Substitutions in a helical minibinder against a putative pterin-4-alpha-carbinolamine dehydratase

The starting design was a 94-residue minibinder that laid its third helix against the target, a putative pterin-4-alpha-carbinolamine dehydratase. All structures and changes in binding described here came from computation, not experiment.

Target sequence: MKKLSESEIEKRLEELDGWDYVDGAIETSFEFKNFKDAFSVMTRIAFECESQNHHPDWSNVYNSLNIRLSTHDAEGVTERDFKLAQSIEEIIVSQ

Starting design: SDEEMVREAERELEALMQRIREEYERARRAGSEGIAKDLEDLYEKAEKTAEMIRELAENPGDKRAQRAVRKSLEMLAINLMSIIRELEAELAAQ

Folding the sequences together gives this model.
Amino acid sequence: MKKLSESEIEKRLEELDGWDYVDGAIETSFEFKNFKDAFSVMTRIAFECESQNHHPDWSNVYNSLNIRLSTHDAEGVTERDFKLAQSIEEIIVSQ
Amino acid sequence: SDEEMVREAERELEALMQRIREEYERARRAGSEGIAKDLEDLYEKAEKTAEMIRELAENPGDKRAQRAVRKSLEMLAINLMSIIRELEAELAAQ
Repeated sequence: MKKLSESEIEKRLEELDGWDYVDGAIETSFEFKNFKDAFSVMTRIAFECESQNHHPDWSNVYNSLNIRLSTHDAEGVTERDFKLAQSIEEIIVSQ
Repeated sequence: SDEEMVREAERELEALMQRIREEYERARRAGSEGIAKDLEDLYEKAEKTAEMIRELAENPGDKRAQRAVRKSLEMLAINLMSIIRELEAELAAQ
């Protein structure tokens, strides 16, 4: 899987609201109303991760969900990371 | 253009703030104290987003600020819909 250059990443981030490129990964955070909403979204995301066979480095504290995406085999960010990020955003807005 | 994005963000925020105020009045009339509190908290976050948009308007080409504003608007909308659903469920149970 091809590693994207920093300029390619920044261009793709223009189409993906609220994600940033930090330390070799793209990342975002969501702050939900409560834990129940955060957990429900995480469950839906988990099923999508399995479907794509691509999984985030993520953490949840109460209503806050932090997500980092990168591709280990490419030692950086690839199209797979942006595909999953887009799917995550689609899950978020369909709530 | 960057300036059109700022104007659109302003319009989106105003619509969200208006809806939050409307739902707050509904929650208050229904005696839903917890939901009213959630809407007060959301309105405070909307006010912070308004500050972010004002700062962005001074430098519309700031891509990082653009993304932060869009994310804030997205989360306001998502959390507002969650609160509205809770209020509707509470009212339906009466």

At one end of the interface, binder Arg67, Arg70 and Lys71 formed salt bridges with target Glu10, Asp17, Asp20 and Glu89, and binder Glu74 also lay near Glu89. In the middle, binder Met75 and Asn79 covered the target segment from Phe30 to Lys33, while binder Ile78 rested on target Ile92. Farther along, binder Ser82 and Arg85 hydrogen-bonded to target Asp37 and the Gln95 backbone, respectively, and binder Ile83 and Glu86 met target Lys33. From the binder's second helix, Lys45 paired with target Glu31.

1. With K71V, the design was expected to be a much weaker binder. The lysine had lain against target Gly18 and Phe30, hydrogen-bonded to Thr28 and paired with Glu89. The variant could not be placed reliably on the target, so a poor fit of valine's branched side chain was only an inference.

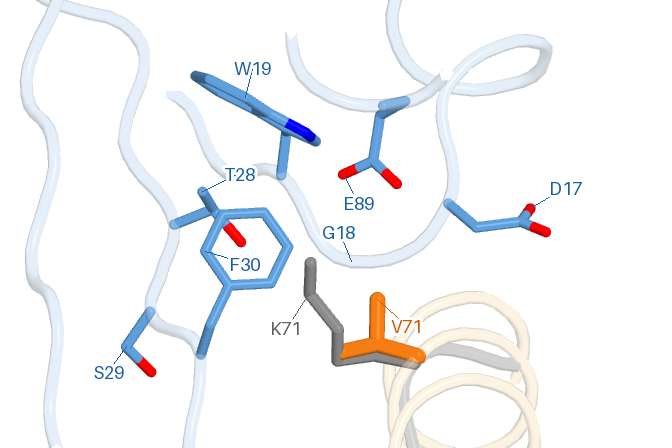
K71V laid onto the earlier design's pose, with the old side chain gray, the new one orange and target residues, including Gly18, Thr28, Phe30 and Glu89, blue. Throughout, dashed lines are the polar contacts of just the one model drawn; a bond that most other predictions lack is treated as absent in the text.

2. R67D/I83D lowered predicted affinity. Binder Arg67 had formed salt bridges with target Glu10 and Asp20 and contacted Leu13 and the Trp19 backbone, whereas aspartate put a negative charge beside target Asp17. Binder Asp83 kept the contact with target Lys33 and added a salt bridge. Charge reversal at the acidic patch seemed the likelier cause, although neither substitution was tested alone.

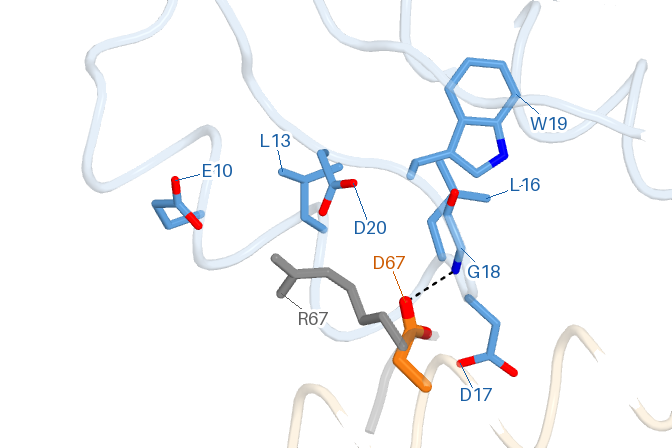
R67D with target Glu10, Leu13, Asp17, Trp19 and Asp20.

3. Predicted affinity was far lower with N79E. The asparagine had hydrogen-bonded to the backbone of target Glu31 and Lys33 while lying against Phe32, and the variant had no dependable pose. An amide can both donate and accept hydrogen bonds, so the longer glutamate, which only accepts them, probably matched this backbone poorly.

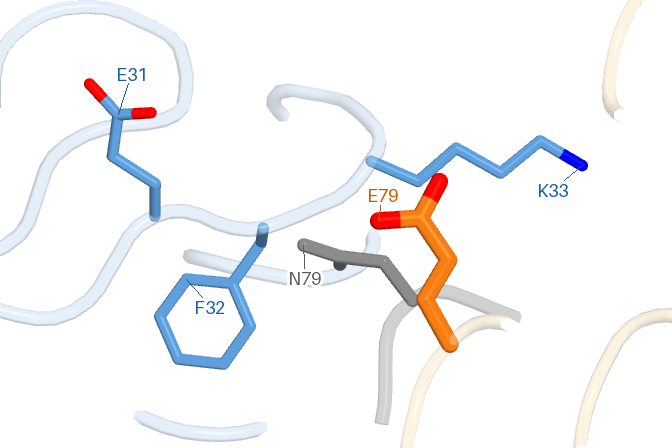
N79E with target Glu31, Phe32 and Lys33.

4. K71Y was expected to give a much weaker binder. The modelled complex was too uncertain to show what replaced the lysine's contacts. A rigid aromatic ring may have been too bulky for the space beside target Gly18, Thr28 and Phe30.

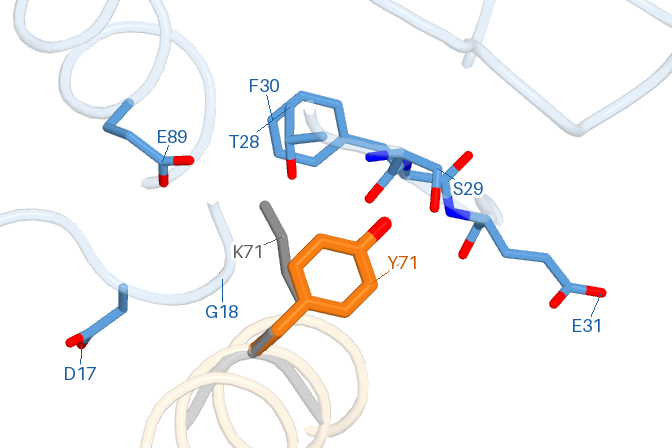
K71Y laid onto the earlier design's pose, near target Gly18, Thr28, Phe30 and Glu89.

5. For D38E/N79Y, predicted affinity was much lower. Binder Asp38, on the second helix, had only grazed target Lys33, whereas Asn79 had bonded to the target backbone. This made the tyrosine the more plausible cause, but the variant lacked a reliable pose and the two effects could not be separated.

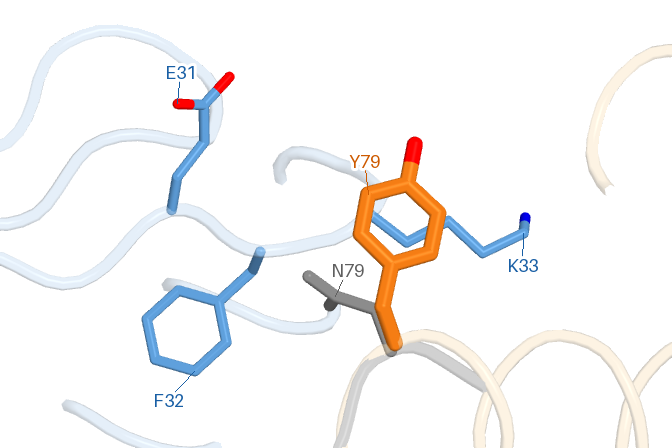
N79Y with target Glu31, Phe32 and Lys33.

6. The M81R/E86D variant was expected to be a stronger binder and became the best design so far. Binder Met81 had made no consistent target contact, while arginine lightly touched target Val93 and Gln95. Binder Asp86 preserved the salt bridge to target Lys33 with a shorter side chain. Either substitution, or both, could have supplied the gain.

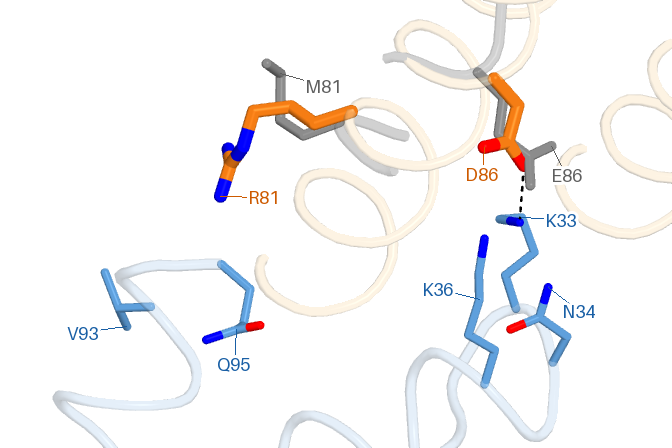
M81R/E86D with target Lys33, Val93 and Gln95.

7. K45A left predicted affinity about the same and was not kept. In the best design so far, binder Lys45 only brushed target Glu31. Alanine made no lasting contact, and binder Lys71 gained a hydrogen bond to the backbone of target Ser29. The lysine on the second helix thus appeared dispensable.

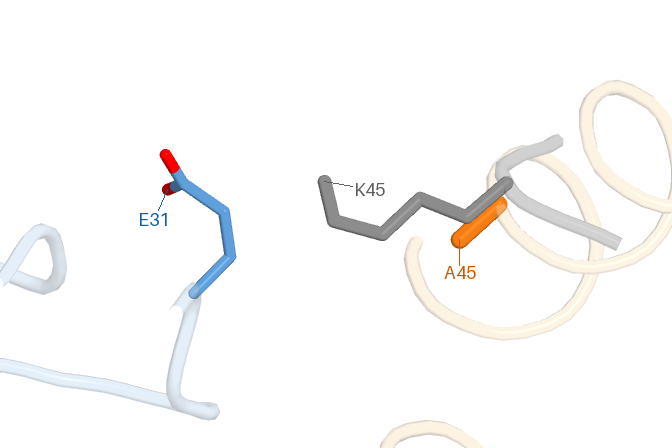
K45A with target Glu31.

8. N79W gave a far lower predicted affinity. Tryptophan still lay against target Phe32 and Lys33 and bonded to the Glu31 backbone, but the hydrogen bond to the Lys33 backbone disappeared. Binder Met75 also lost contact with target Phe32, and binder Arg64 its salt bridge to target Asp20. Together with the other replacements, this suggested that the site needed asparagine's compact shape and both backbone bonds.

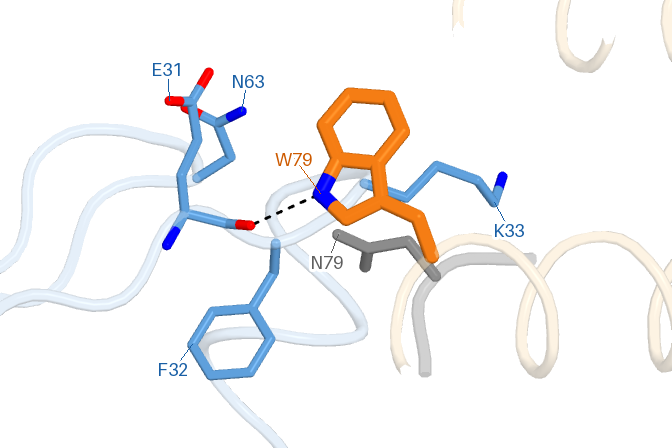
N79W with target Glu31, Phe32, Lys33 and Asn63.

9. With I78V, predicted affinity was higher, and the substitution was carried forward alongside M81R/E86D. Valine rested on target Ile92 as isoleucine had, and binder Arg67 regained a salt bridge to target Glu10. The smaller nonpolar group may have let the helix settle more comfortably, though the local contacts did not explain the gain.

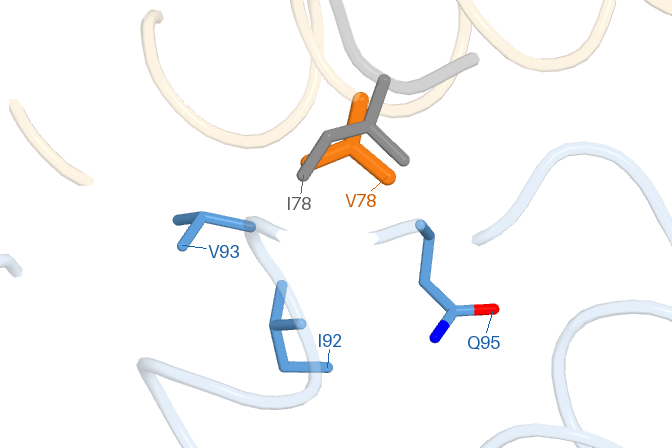
I78V with target Ile92, Val93 and Gln95.

10. K71Q/E74R was expected to make a weaker binder. Binder Gln71 stayed against target Gly18 and bonded to the Ser29 backbone, but gave up the lysine's contacts with Asp17, Thr28, Phe30 and Glu89. Binder Arg74 replaced an acid near target Glu89 and formed salt bridges with both Glu89 and Asp17. Elsewhere, binder Arg64 and Arg67 each lost a contact. The new charge pairs did not yield a net gain, and the decline could not be assigned to either substitution.

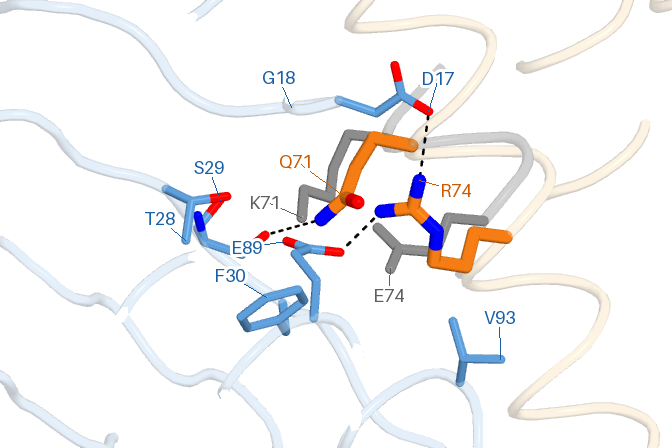
K71Q/E74R with target Asp17, Gly18, Ser29, Glu89 and Val93.

11. Predicted affinity was essentially unchanged by R64K, and arginine was retained. It had lain against target Asp20 and formed a salt bridge, whereas lysine scarcely reached that residue. This pairing at the end of the interface seemed to contribute little.

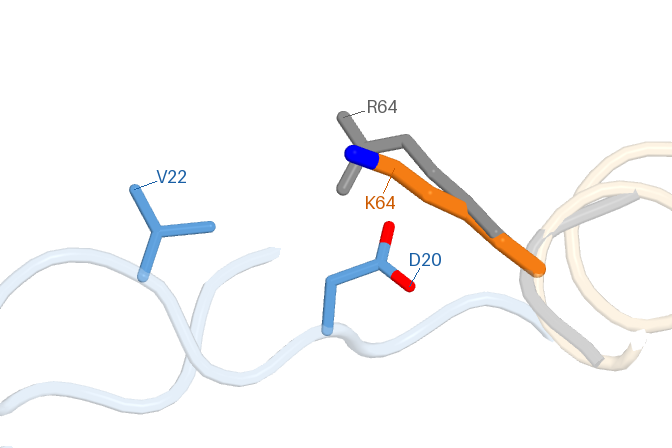
R64K with target Asp20 and Val22.

12. D86A lowered predicted affinity. Alanine removed the salt bridge to target Lys33 and made no stable contact of its own. Distant contacts shifted too, with binder Arg67 losing its bridges to target Glu10 and Asp20 and moving against Asp17. The simplest reading was that an acid at position 86 helped secure the helix at target Lys33.

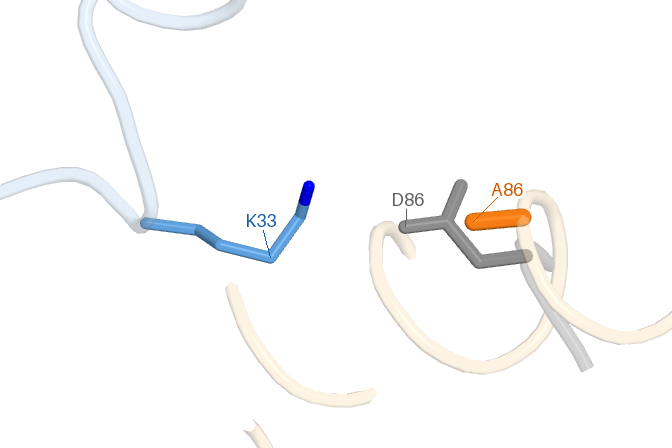
D86A with target Lys33.

13. The R70K variant was expected to bind about as strongly as the best design so far and was not adopted. Both side chains lay against target Asp17, suggesting that either long, basic residue could serve there.

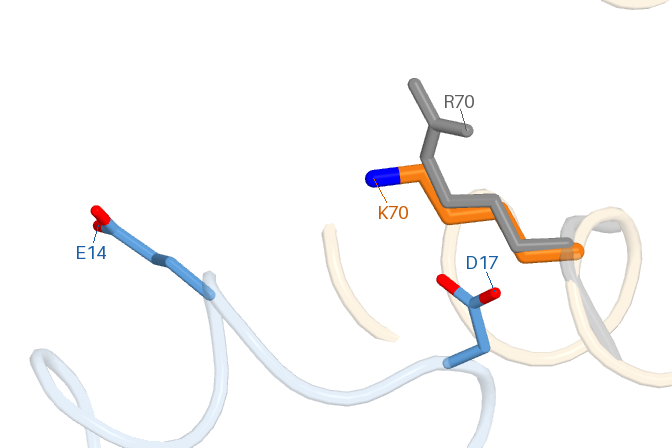
R70K with target Glu14 and Asp17.

14. With K71T, the design was expected to be a weaker binder. Threonine made only glancing contact with target Gly18, Thr28 and Ser29, without the lysine's hydrogen bonds or salt bridge. Binder Lys45 and Arg64 also lost their bridges to target Glu31 and Asp20. Like valine, threonine branches next to the backbone, a shape that may have suited this helical position poorly.

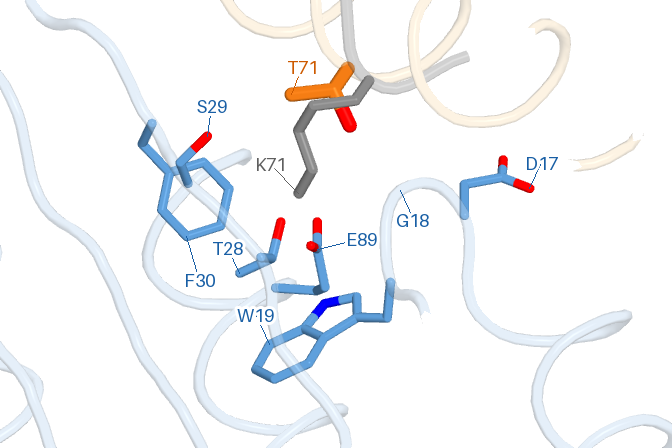
K71T with target Gly18, Thr28, Ser29 and Glu89.

15. K71S left predicted affinity about level, and lysine was retained. Serine touched only target Asp17, while binder Arg67 exchanged its salt bridges for new contacts with target Leu13, Glu14 and Asp17. A positive charge at position 71 therefore seemed inessential. A small, unbranched residue may have allowed a compensating adjustment that the other replacements did not.

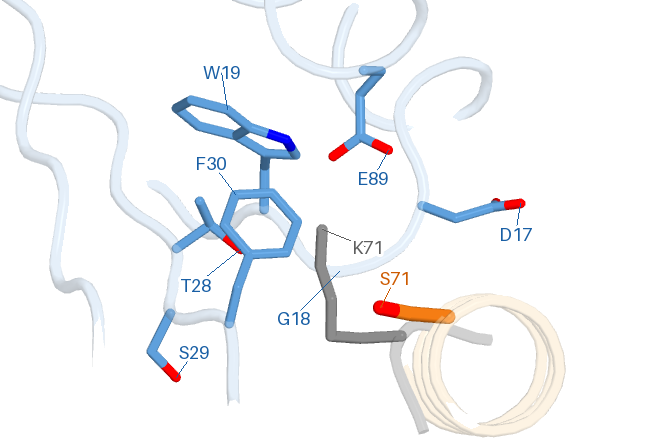
K71S with target Asp17, Gly18, Thr28 and Glu89.

16. E74I raised predicted affinity and was carried forward. The glutamate had touched target Ile92 and Val93 while holding its charge close to Glu89. Isoleucine kept the Val93 contact without that charge. Binder Lys45 settled against target Glu31, and binder Arg67 traded its salt bridges for contacts with target Leu13 and Glu14. Relief of repulsion and a nonpolar partner for target Val93 probably accounted for the gain.

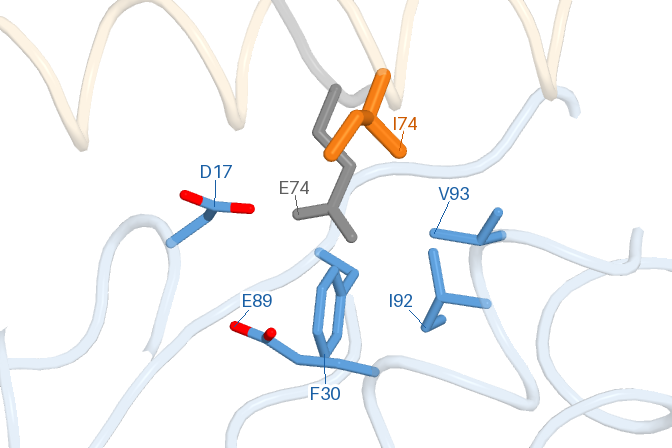
E74I with target Glu89, Ile92 and Val93.

17. V78N was expected to give a much weaker binder. Asparagine replaced the nonpolar contact with target Ile92 by a hydrogen bond to its backbone. Binder Arg85 lost its bond to the backbone of target Gln95, and binder Lys45 no longer lay against target Glu31. One new hydrogen bond apparently could not repay the cost of placing a polar amide at a hydrophobic site.

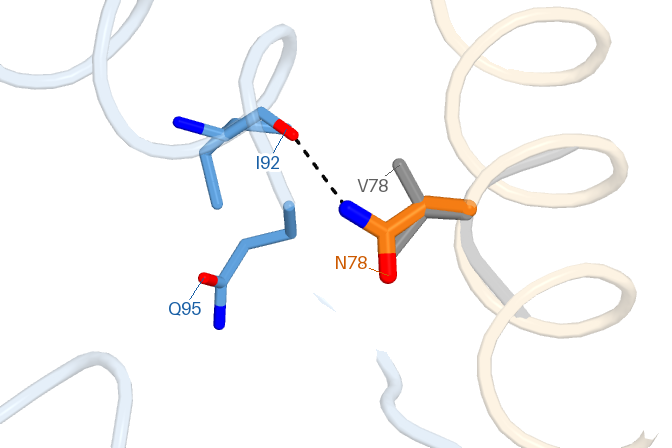
V78N with target Ile92 and Gln95.

The best design overall was that of trial 16, carrying E74I/I78V/M81R/E86D. Its predicted affinity was far higher than that of the starting design, and its interface was modelled with confidence.

Final design: SDEEMVREAERELEALMQRIREEYERARRAGSEGIAKDLEDLYEKAEKTAEMIRELAENPGDKRAQRAVRKSLIMLAVNLRSIIRDLEAELAAQ

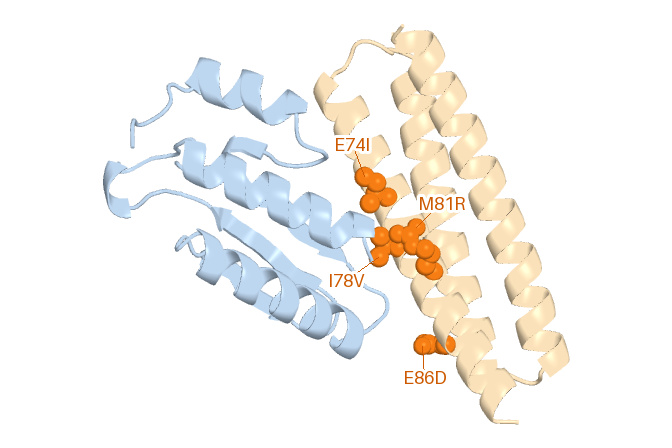
The whole final complex, with the target pale blue, the binder pale orange and the side chains that differ from the start as orange spheres.

For this target, the predictions favored a helix anchored by binder Asn79, bonded to the backbone of target Glu31 and Lys33. Beside it they favored nonpolar residues, with binder Val78 on target Ile92 and binder Ile74 on target Val93. Binder Met75 covered target Phe30 and Phe32 but was never varied. The ends called for complementary charge: an acid at position 86 facing target Lys33 and, judging from a paired substitution, arginine rather than aspartate at position 67 by the acidic patch. Binder Arg81 finally bonded to the backbone of target Val93, though its contribution was not isolated. Position 71 accepted lysine or serine, and positions 45, 64 and 70 tolerated the changes tried. The predictions argued against valine, threonine or tyrosine at 71, an acid at 74, a polar amide at 78, and acidic or aromatic replacements for Asn79.